# Minibinder variants against UPF0102 protein SAMN02745866_03246

The target was UPF0102 protein SAMN02745866_03246, from Gammaproteobacteria.

Target sequence: MIFKARKTTAKRKAGDDAEYAALLHLEKNGLRLLHRNYQCKYGEIDLIMKTANTLVFVEVRLRKSSQFGSAAETVTAQKQQKVILSSQHYLLEKKLPENTAMRFDVVASDGHNLDWIPAAF

Starting binder sequence: MRRRRPKLYSLRVLRLFQPDPSGDYIIIKASKFRPVPGVEYTRKGDYVYVPLKDFLKFFRAFNEQQ

This is the structural model for those sequences.
Amino acid sequence: MIFKARKTTAKRKAGDDAEYAALLHLEKNGLRLLHRNYQCKYGEIDLIMKTANTLVFVEVRLRKSSQFGSAAETVTAQKQQKVILSSQHYLLEKKLPENTAMRFDVVASDGHNLDWIPAAF
Amino acid sequence: MRRRRPKLYSLRVLRLFQPDPSGDYIIIKASKFRPVPGVEYTRKGDYVYVPLKDFLKFFRAFNEQQ
């Protein structure tokens, strides 16, 4: 029993599966995980990752499987704001150069396919 | 019009903005503040308060000056 309990209480299995699939996909593309399911008083961030010199904050969205031809799911301005503020909170105690680059990615999933949108907002 | 650089932010720009304890405003030092069209603000001493609803517009305007 090497892992502490994760956020699995009332969370839907589909959401957890989509998040994990997004994580694996991003790792396959060269990103490395720093934190999963970060929560703070301003909101939450599904995945915090990095590439070389860039921090990547990821919002994972479930989209309706009945939508055909739709692009990635649009993240509301309110949610974008919560993610950006939460990233600031995450970084308060980090010893990083001030010119560290950051971006906010979206991964949309319908349970079968992933649509990764780098620098979505 | 379209193929622009990915939206990248710097940690320095992000750290200019601090949520106030109430969560209704974002705070920036008055010395770093520049007005953005369509964004209301209130100055109190050395700090400027921007309603949280306008944070994205304000934050992006500052980031575009990098």

All structures and binding outcomes described here are computed predictions, with no measurements behind them.

## Round 1: tyrosine 9 to phenylalanine

Changing binder tyrosine 9 to phenylalanine was predicted to impair binding, so the starting design remained the incumbent. Both loop residues made a backbone hydrogen bond with target Met102 and lay against target Phe104. Phenylalanine, which lacks the hydroxyl, gained packing with Met102 but lost both packing and a hydrogen bond with target Phe121, a plausible cause of the decline.

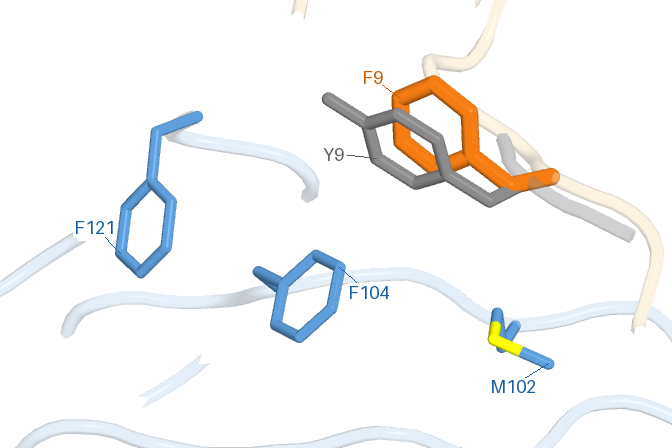
Tyrosine 9 to phenylalanine, with the old side chain gray, the new one orange, and target Met102, Phe104 and Phe121 blue. Only one of the repeated predictions is pictured each time, with dashes for its possible hydrogen bonds; the text follows the consensus of the predictions, so the two can differ.

## Round 2: proline 6 to glutamate, leucine 11 to arginine

This pair ranked far lower than the incumbent, and the variant could not be placed reliably on the target. Binder Pro6 had made no stable contact, whereas Leu11, in the first helix, had nestled among target Leu91, Leu96 and Met102. A charge probably suited that hydrophobic patch poorly, although neither edit was tested alone.

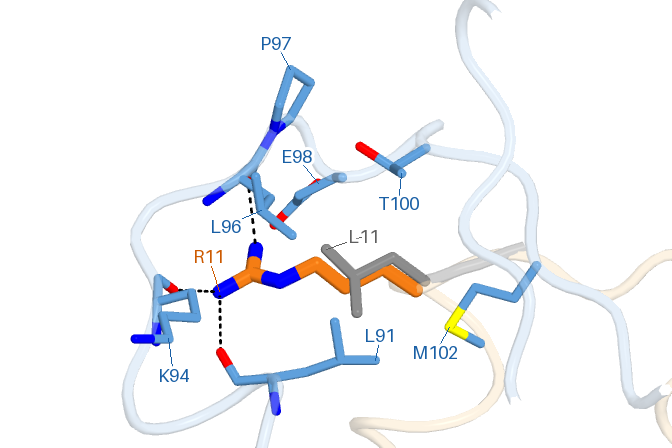
Leucine 11 to arginine, near target Leu91, Leu96, Glu98 and Met102.

## Round 3: lysine 7 to aspartate, tyrosine 9 to methionine

The variant scored far below the incumbent and gave no dependable model of the complex. Binder Lys7 had rested against target Ala119 and Phe121, and binder Tyr9 against target Phe104 and Phe121. Reversing a charge while removing an aromatic ring may have loosened this loop's hold.

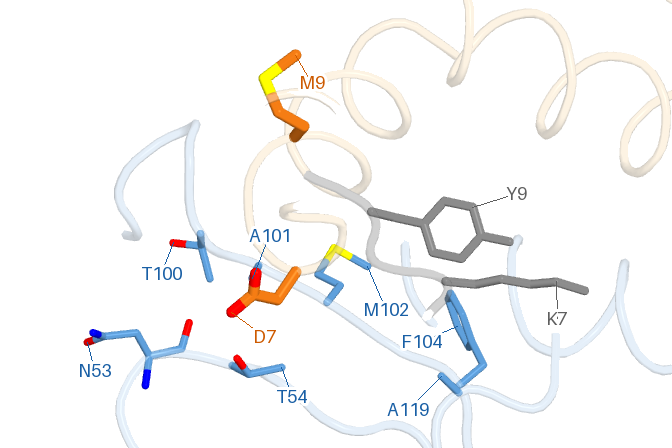
Lysine 7 to aspartate and tyrosine 9 to methionine, overlaid on the incumbent's pose near target Met102, Phe104 and Ala119.

## Round 4: leucine 14 to methionine, glutamine 18 to leucine

These edits left the ranking essentially unchanged and were not kept. In the binder's first helix, Met14 still touched target Met102 but lacked leucine's packing and backbone hydrogen bond with target Gln88. Binder position 18 went from marginal contact to none that persisted. Methionine may have preserved enough hydrophobic bulk to stand in for leucine.

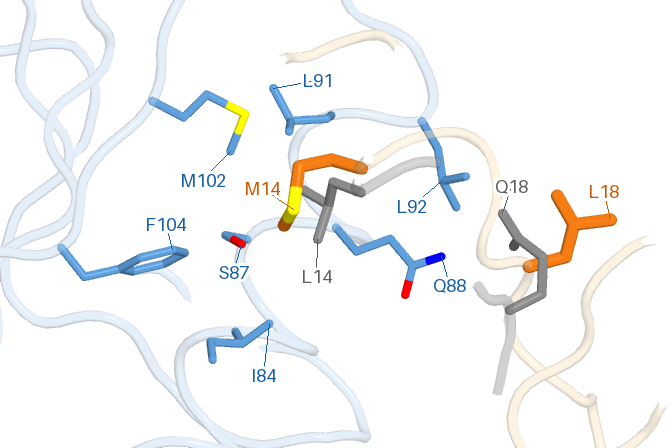
Leucine 14 to methionine and glutamine 18 to leucine, with target Ile84, Gln88, Leu92 and Met102.

## Round 5: leucine 8 to glutamine, leucine 56 to glutamine

The double glutamine variant was expected to be a weaker binder. Binder Leu8 had leaned on target Arg103, whereas Gln8 only grazed the surface. In the second helix, Gln56 hydrogen-bonded to target Gln80 and exchanged contacts with Ala77 and Gln81 for Ile84, while binder Arg60 lost its own bond to Gln80. The new polar contact apparently did not repay these losses.

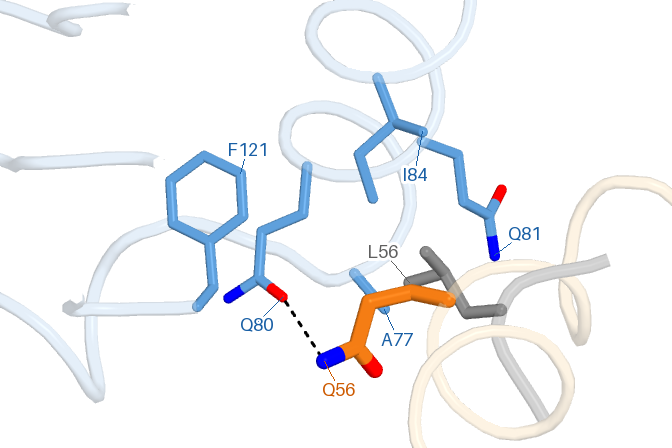
Leucine 56 to glutamine, beside target Ala77, Gln80, Gln81 and Ile84.

## Round 6: phenylalanine 17 to serine

This single edit was predicted to impair binding severely, and no trustworthy bound arrangement emerged. Binder Phe17, in a loop, had contributed only a backbone hydrogen bond to target Gln88, which serine could also make. The contacts therefore did not explain the result, though the ring may have supported the binder's own fold.

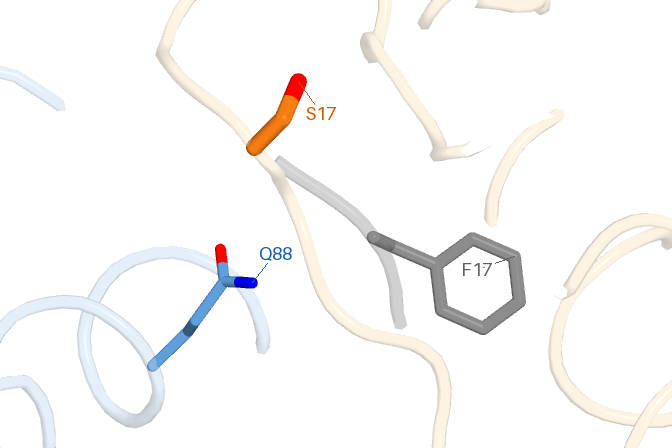
Phenylalanine 17 to serine, superimposed on the incumbent's pose beside target Gln88.

## Round 7: leucine 8 to glutamine, phenylalanine 59 to histidine

Together these edits ranked far lower, leaving the binding geometry uncertain. Binder Leu8 had contacted target Arg103, and Phe59, in the second helix, had covered target Ile84. The same glutamine accompanied a smaller decline in round 5, which cast suspicion on a polar histidine facing isoleucine without isolating its effect.

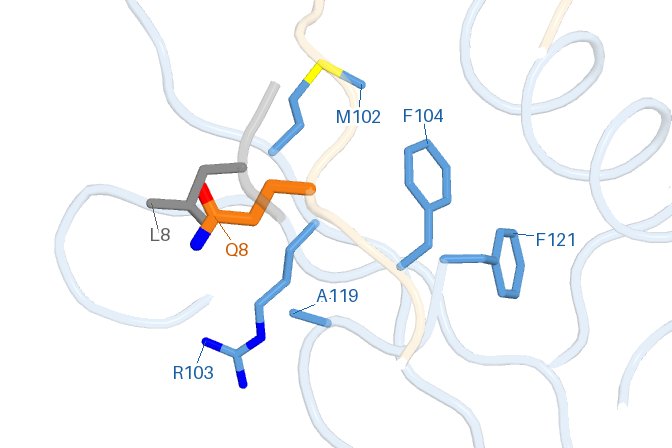
Leucine 8 to glutamine, overlaid on the incumbent's pose near target Met102, Arg103 and Phe104.

## Round 8: phenylalanine 17 to leucine, phenylalanine 55 to serine

The variant scored below the incumbent. Binder Leu17 retained the backbone hydrogen bond to target Gln88. In the second helix, Ser55 offered a hydrogen bond to target Gln81 in place of the ring's packing across Gln81, Ile84 and Leu85, and binder Arg12 separated from target Glu98. Lost hydrophobic coverage was a likely cost, though either edit could have contributed.

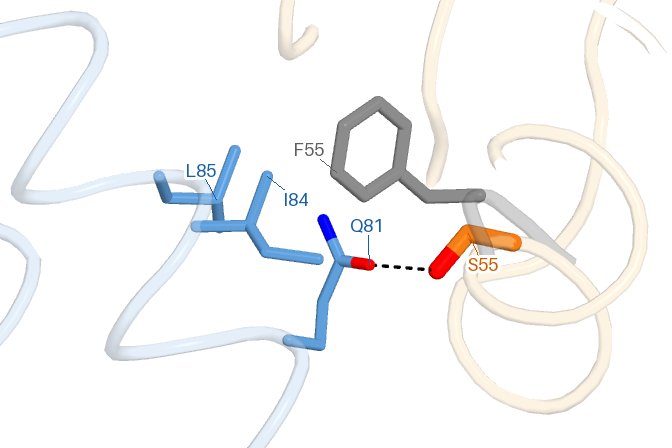
Phenylalanine 55 to serine, facing target Gln81, Ile84 and Leu85.

## Round 9: proline 6 to phenylalanine, serine 10 to valine

A much weaker binder was expected from these two loop edits, and the complex could not be modelled with confidence. Binder Pro6 had lacked a lasting contact, and Ser10 had only brushed target Glu98, Thr100 and Met102. Such sparse contacts did not account for the drop; altered backbone preferences ahead of the first helix were one possibility.

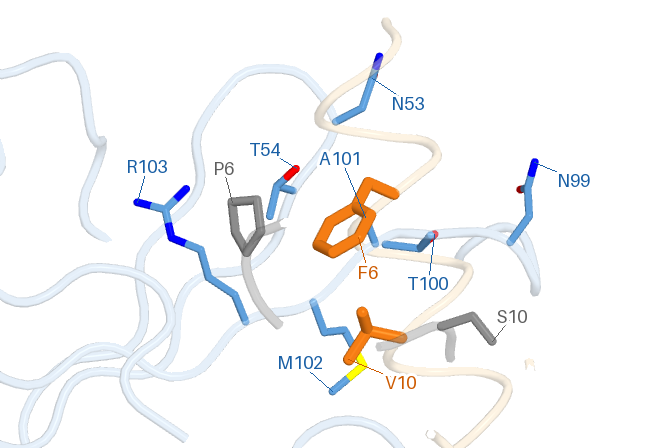
Serine 10 to valine and proline 6 to phenylalanine, placed on the incumbent's pose near target Thr54, Thr100, Ala101 and Met102.

## Round 10: tyrosine 9 to leucine

With leucine at position 9, the binder ranked lower. The backbone hydrogen bond to target Met102 survived, but the shorter side chain settled against Met102 and reached neither Phe104 nor Phe121. A new salt bridge between binder Arg15 and target Glu98 evidently did not compensate. As in round 1, the decline coincided with losing Phe121.

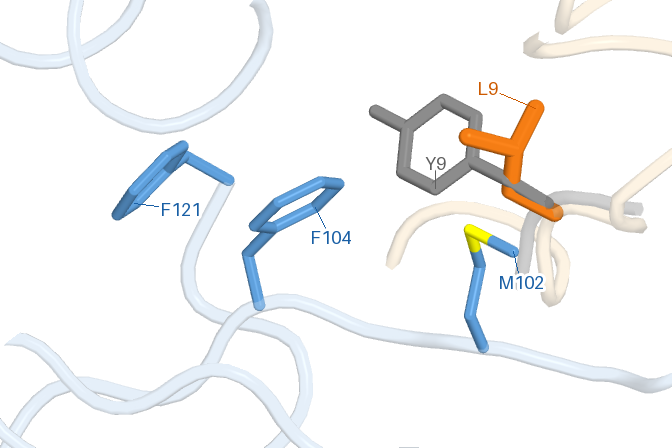
Tyrosine 9 to leucine, with target Met102, Phe104 and Phe121.

## Round 11: arginine 4 to lysine, proline 19 to valine

This pair was predicted to improve binding, and the variant became the incumbent. Binder position 4 made no steady contact with either side chain. Binder Val19 kept proline's contact with target Tyr42 and added target Leu85, which binder Leu52 released, while binder Phe17 gained packing against target Gln88. A better-seated loop around Val19 was the likelier explanation, although the edits were not separated.

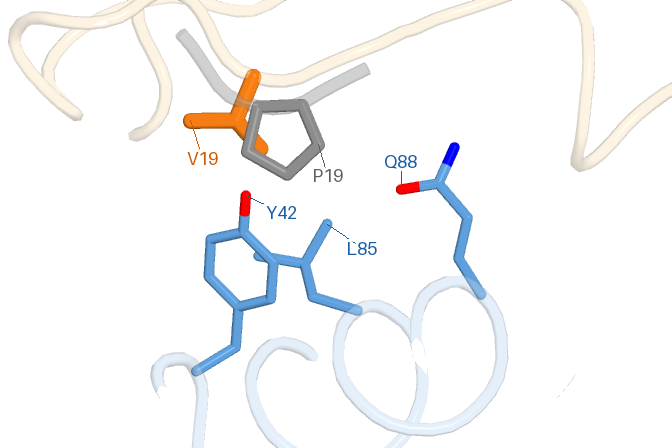
Proline 19 to valine, near target Tyr42, Leu85 and Gln88.

## Round 12: lysine 7 to tryptophan

The tryptophan variant scored about level with the new incumbent and was set aside. Both side chains lay against target Phe121, so the large ring found no additional partner. Binder Tyr9 lost its hydrogen bond to the Phe121 backbone, suggesting that this bond was not essential by itself.

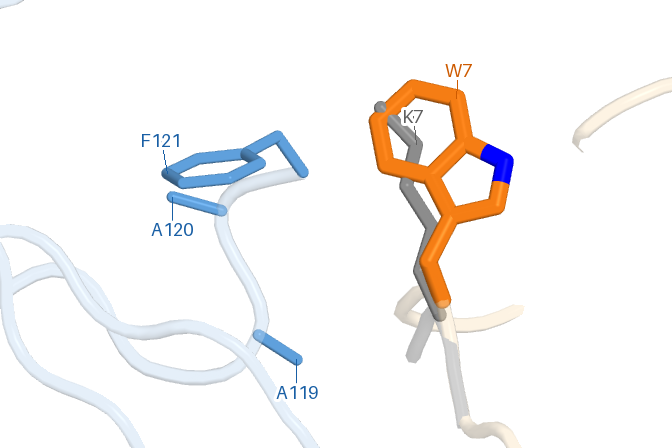
Lysine 7 to tryptophan, beside target Ala119, Ala120 and Phe121.

## Round 13: leucine 52 to threonine

Threonine at this loop position was expected to weaken binding. It touched target Gln81 as leucine had, but binder Leu14 lost its backbone hydrogen bond to target Gln88. That bond had also disappeared in round 4 without a penalty, so the contacts gave no clear explanation.

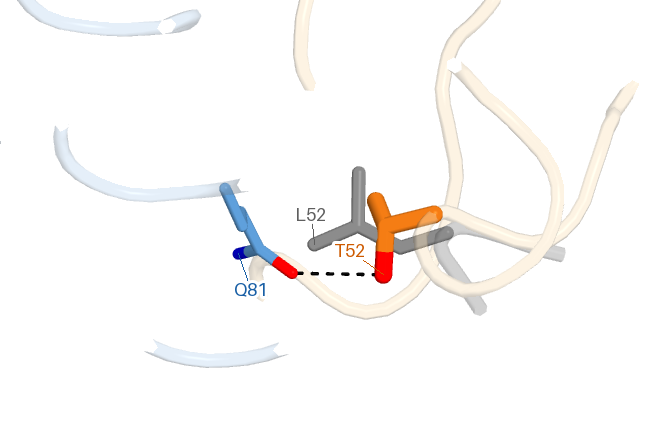
Leucine 52 to threonine beside target Gln81, with the old binder overlaid on the new pose.

## Round 14: leucine 11 to tryptophan

The variant scored above the incumbent and replaced it. Binder Trp11 kept the backbone hydrogen bond with target Thr100 and the packing with Leu91, Thr100 and Met102, while trading Leu96 and Glu98 for Gln88 and Leu92. Binder Arg15 gave up hydrogen bonds to the target backbone and settled against Glu98. The broad indole probably covered this largely hydrophobic patch more fully than leucine.

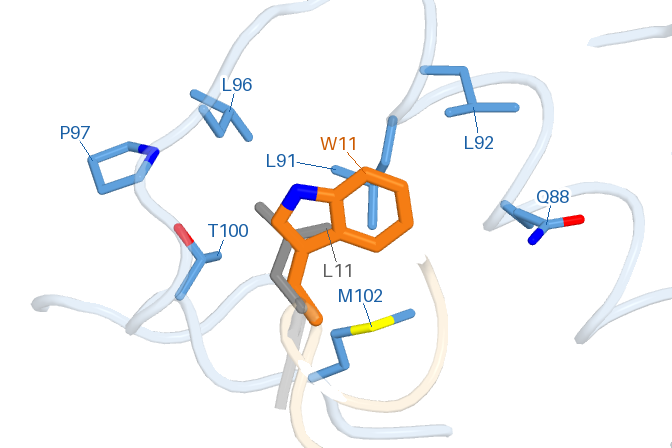
Leucine 11 to tryptophan, among target Gln88, Leu91, Leu92, Thr100 and Met102.

## Round 15: tryptophan 11 to methionine, leucine 56 to tryptophan

These edits together ranked far lower. Binder Met11 touched target Leu96 and Glu98 but lost the packing with Gln88, Leu91, Leu92, Thr100 and Met102. Binder Trp56 widened its footprint to include target Gln81, Ile84 and Phe121. Those gains may have been outweighed by the losses at position 11, or the bulky Trp56 may have carried its own cost.

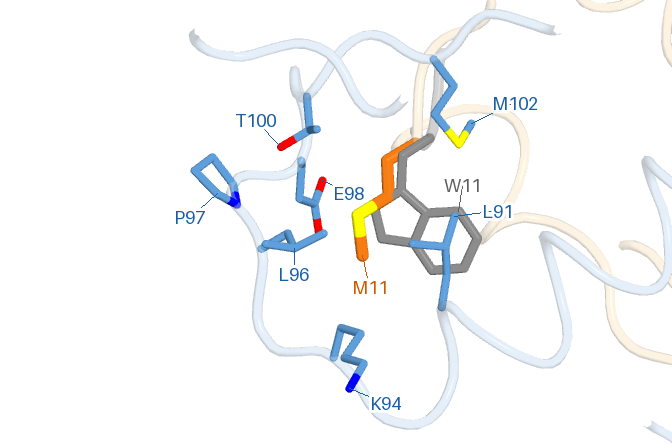
Tryptophan 11 to methionine, near target Leu91, Leu96, Glu98 and Met102.

## Round 16: arginine 15 to tyrosine

Tyrosine here was predicted to impair binding sharply. Binder Arg15, in the first helix, had formed a salt bridge with target Glu98. Tyr15 still touched Glu98, reached target Leu92 and hydrogen-bonded to the backbone of target Leu96, but it was uncharged. The charge pairing thus appeared to matter more than these added contacts.

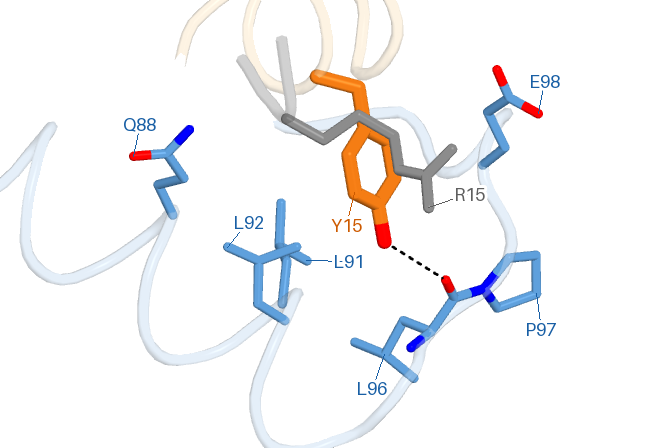
Arginine 15 to tyrosine, with target Leu92, Leu96 and Glu98.

## Round 17: arginine 15 to glutamate, phenylalanine 55 to tyrosine

The variant fell far below the incumbent and had no reliable docked structure. Binder Glu15 would be expected to repel target Glu98, consistent with the preference for positive charge inferred in round 16. Binder Tyr55 also added a hydroxyl where phenylalanine had met target Ile84 and Leu85, but its share of the loss was unknown.

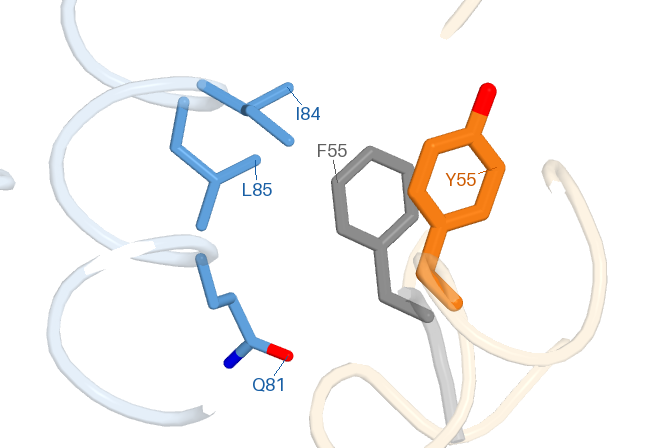
Phenylalanine 55 to tyrosine, superimposed on the incumbent's pose near target Gln81, Ile84 and Leu85.

## Round 18: lysine 7 to arginine, phenylalanine 55 to leucine

This variant ranked higher, and both edits were kept. Binder Arg7, like the lysine, only skimmed the target, and Leu55 retained the contacts with target Gln81, Ile84 and Leu85. Nearby, binder Leu52 regained Leu85, binder Leu56 shifted from target Ala77 and Gln80 to Ile84, and binder Arg60 lost its bond to Gln80. The smaller leucine may have let the second helix sit better, though neither edit was isolated.

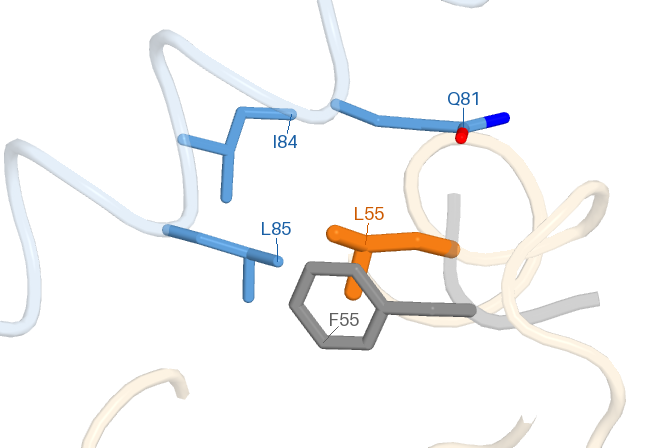
Phenylalanine 55 to leucine, facing target Gln81, Ile84 and Leu85.

## The resulting design

The round 18 variant was the best overall, ranking far above the start with a confidently predicted interface. It carried arginine 4 to lysine, lysine 7 to arginine, leucine 11 to tryptophan, proline 19 to valine and phenylalanine 55 to leucine.

Final binder sequence: MRRKRPRLYSWRVLRLFQVDPSGDYIIIKASKFRPVPGVEYTRKGDYVYVPLKDLLKFFRAFNEQQ

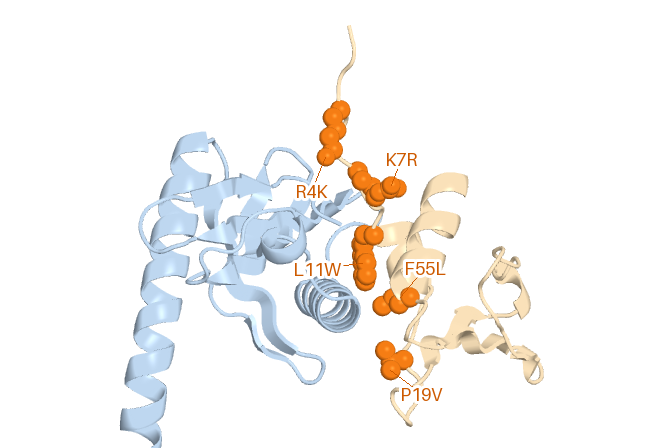
The whole final complex, with the target pale blue, the binder pale orange and side chains that differ from the start as orange spheres.

## What the predictions favored

In and around the binder's first helix, the predictions favored tyrosine at position 9, reaching target Phe104 and Phe121; tryptophan at 11, against target Leu91 and Leu92; and arginine at 15, paired with target Glu98. Single edits supported each preference. Backbone hydrogen bonds from binder positions 9, 11 and 12 tied this segment to target Met102, Thr100 and Glu98.

Elsewhere, the best model covered target Ile84 and Leu85 with hydrophobic binder residues: Val19, Leu52, Leu55, Leu56 and Phe59. Except at position 52, that evidence came from paired edits. Binder Phe17 was also worth retaining, although its contacts did not show why.

The predictions argued against removing the positive charge at binder position 15, replacing Tyr9, or placing serine at 17 or threonine at 52. Less certainly, they disfavored a charge at 11, polar side chains at 8, 55, 56 and 59, and changing Pro6 together with Ser10. New hydrogen bonds did not rescue variants that gave up hydrophobic packing or the salt bridge to target Glu98.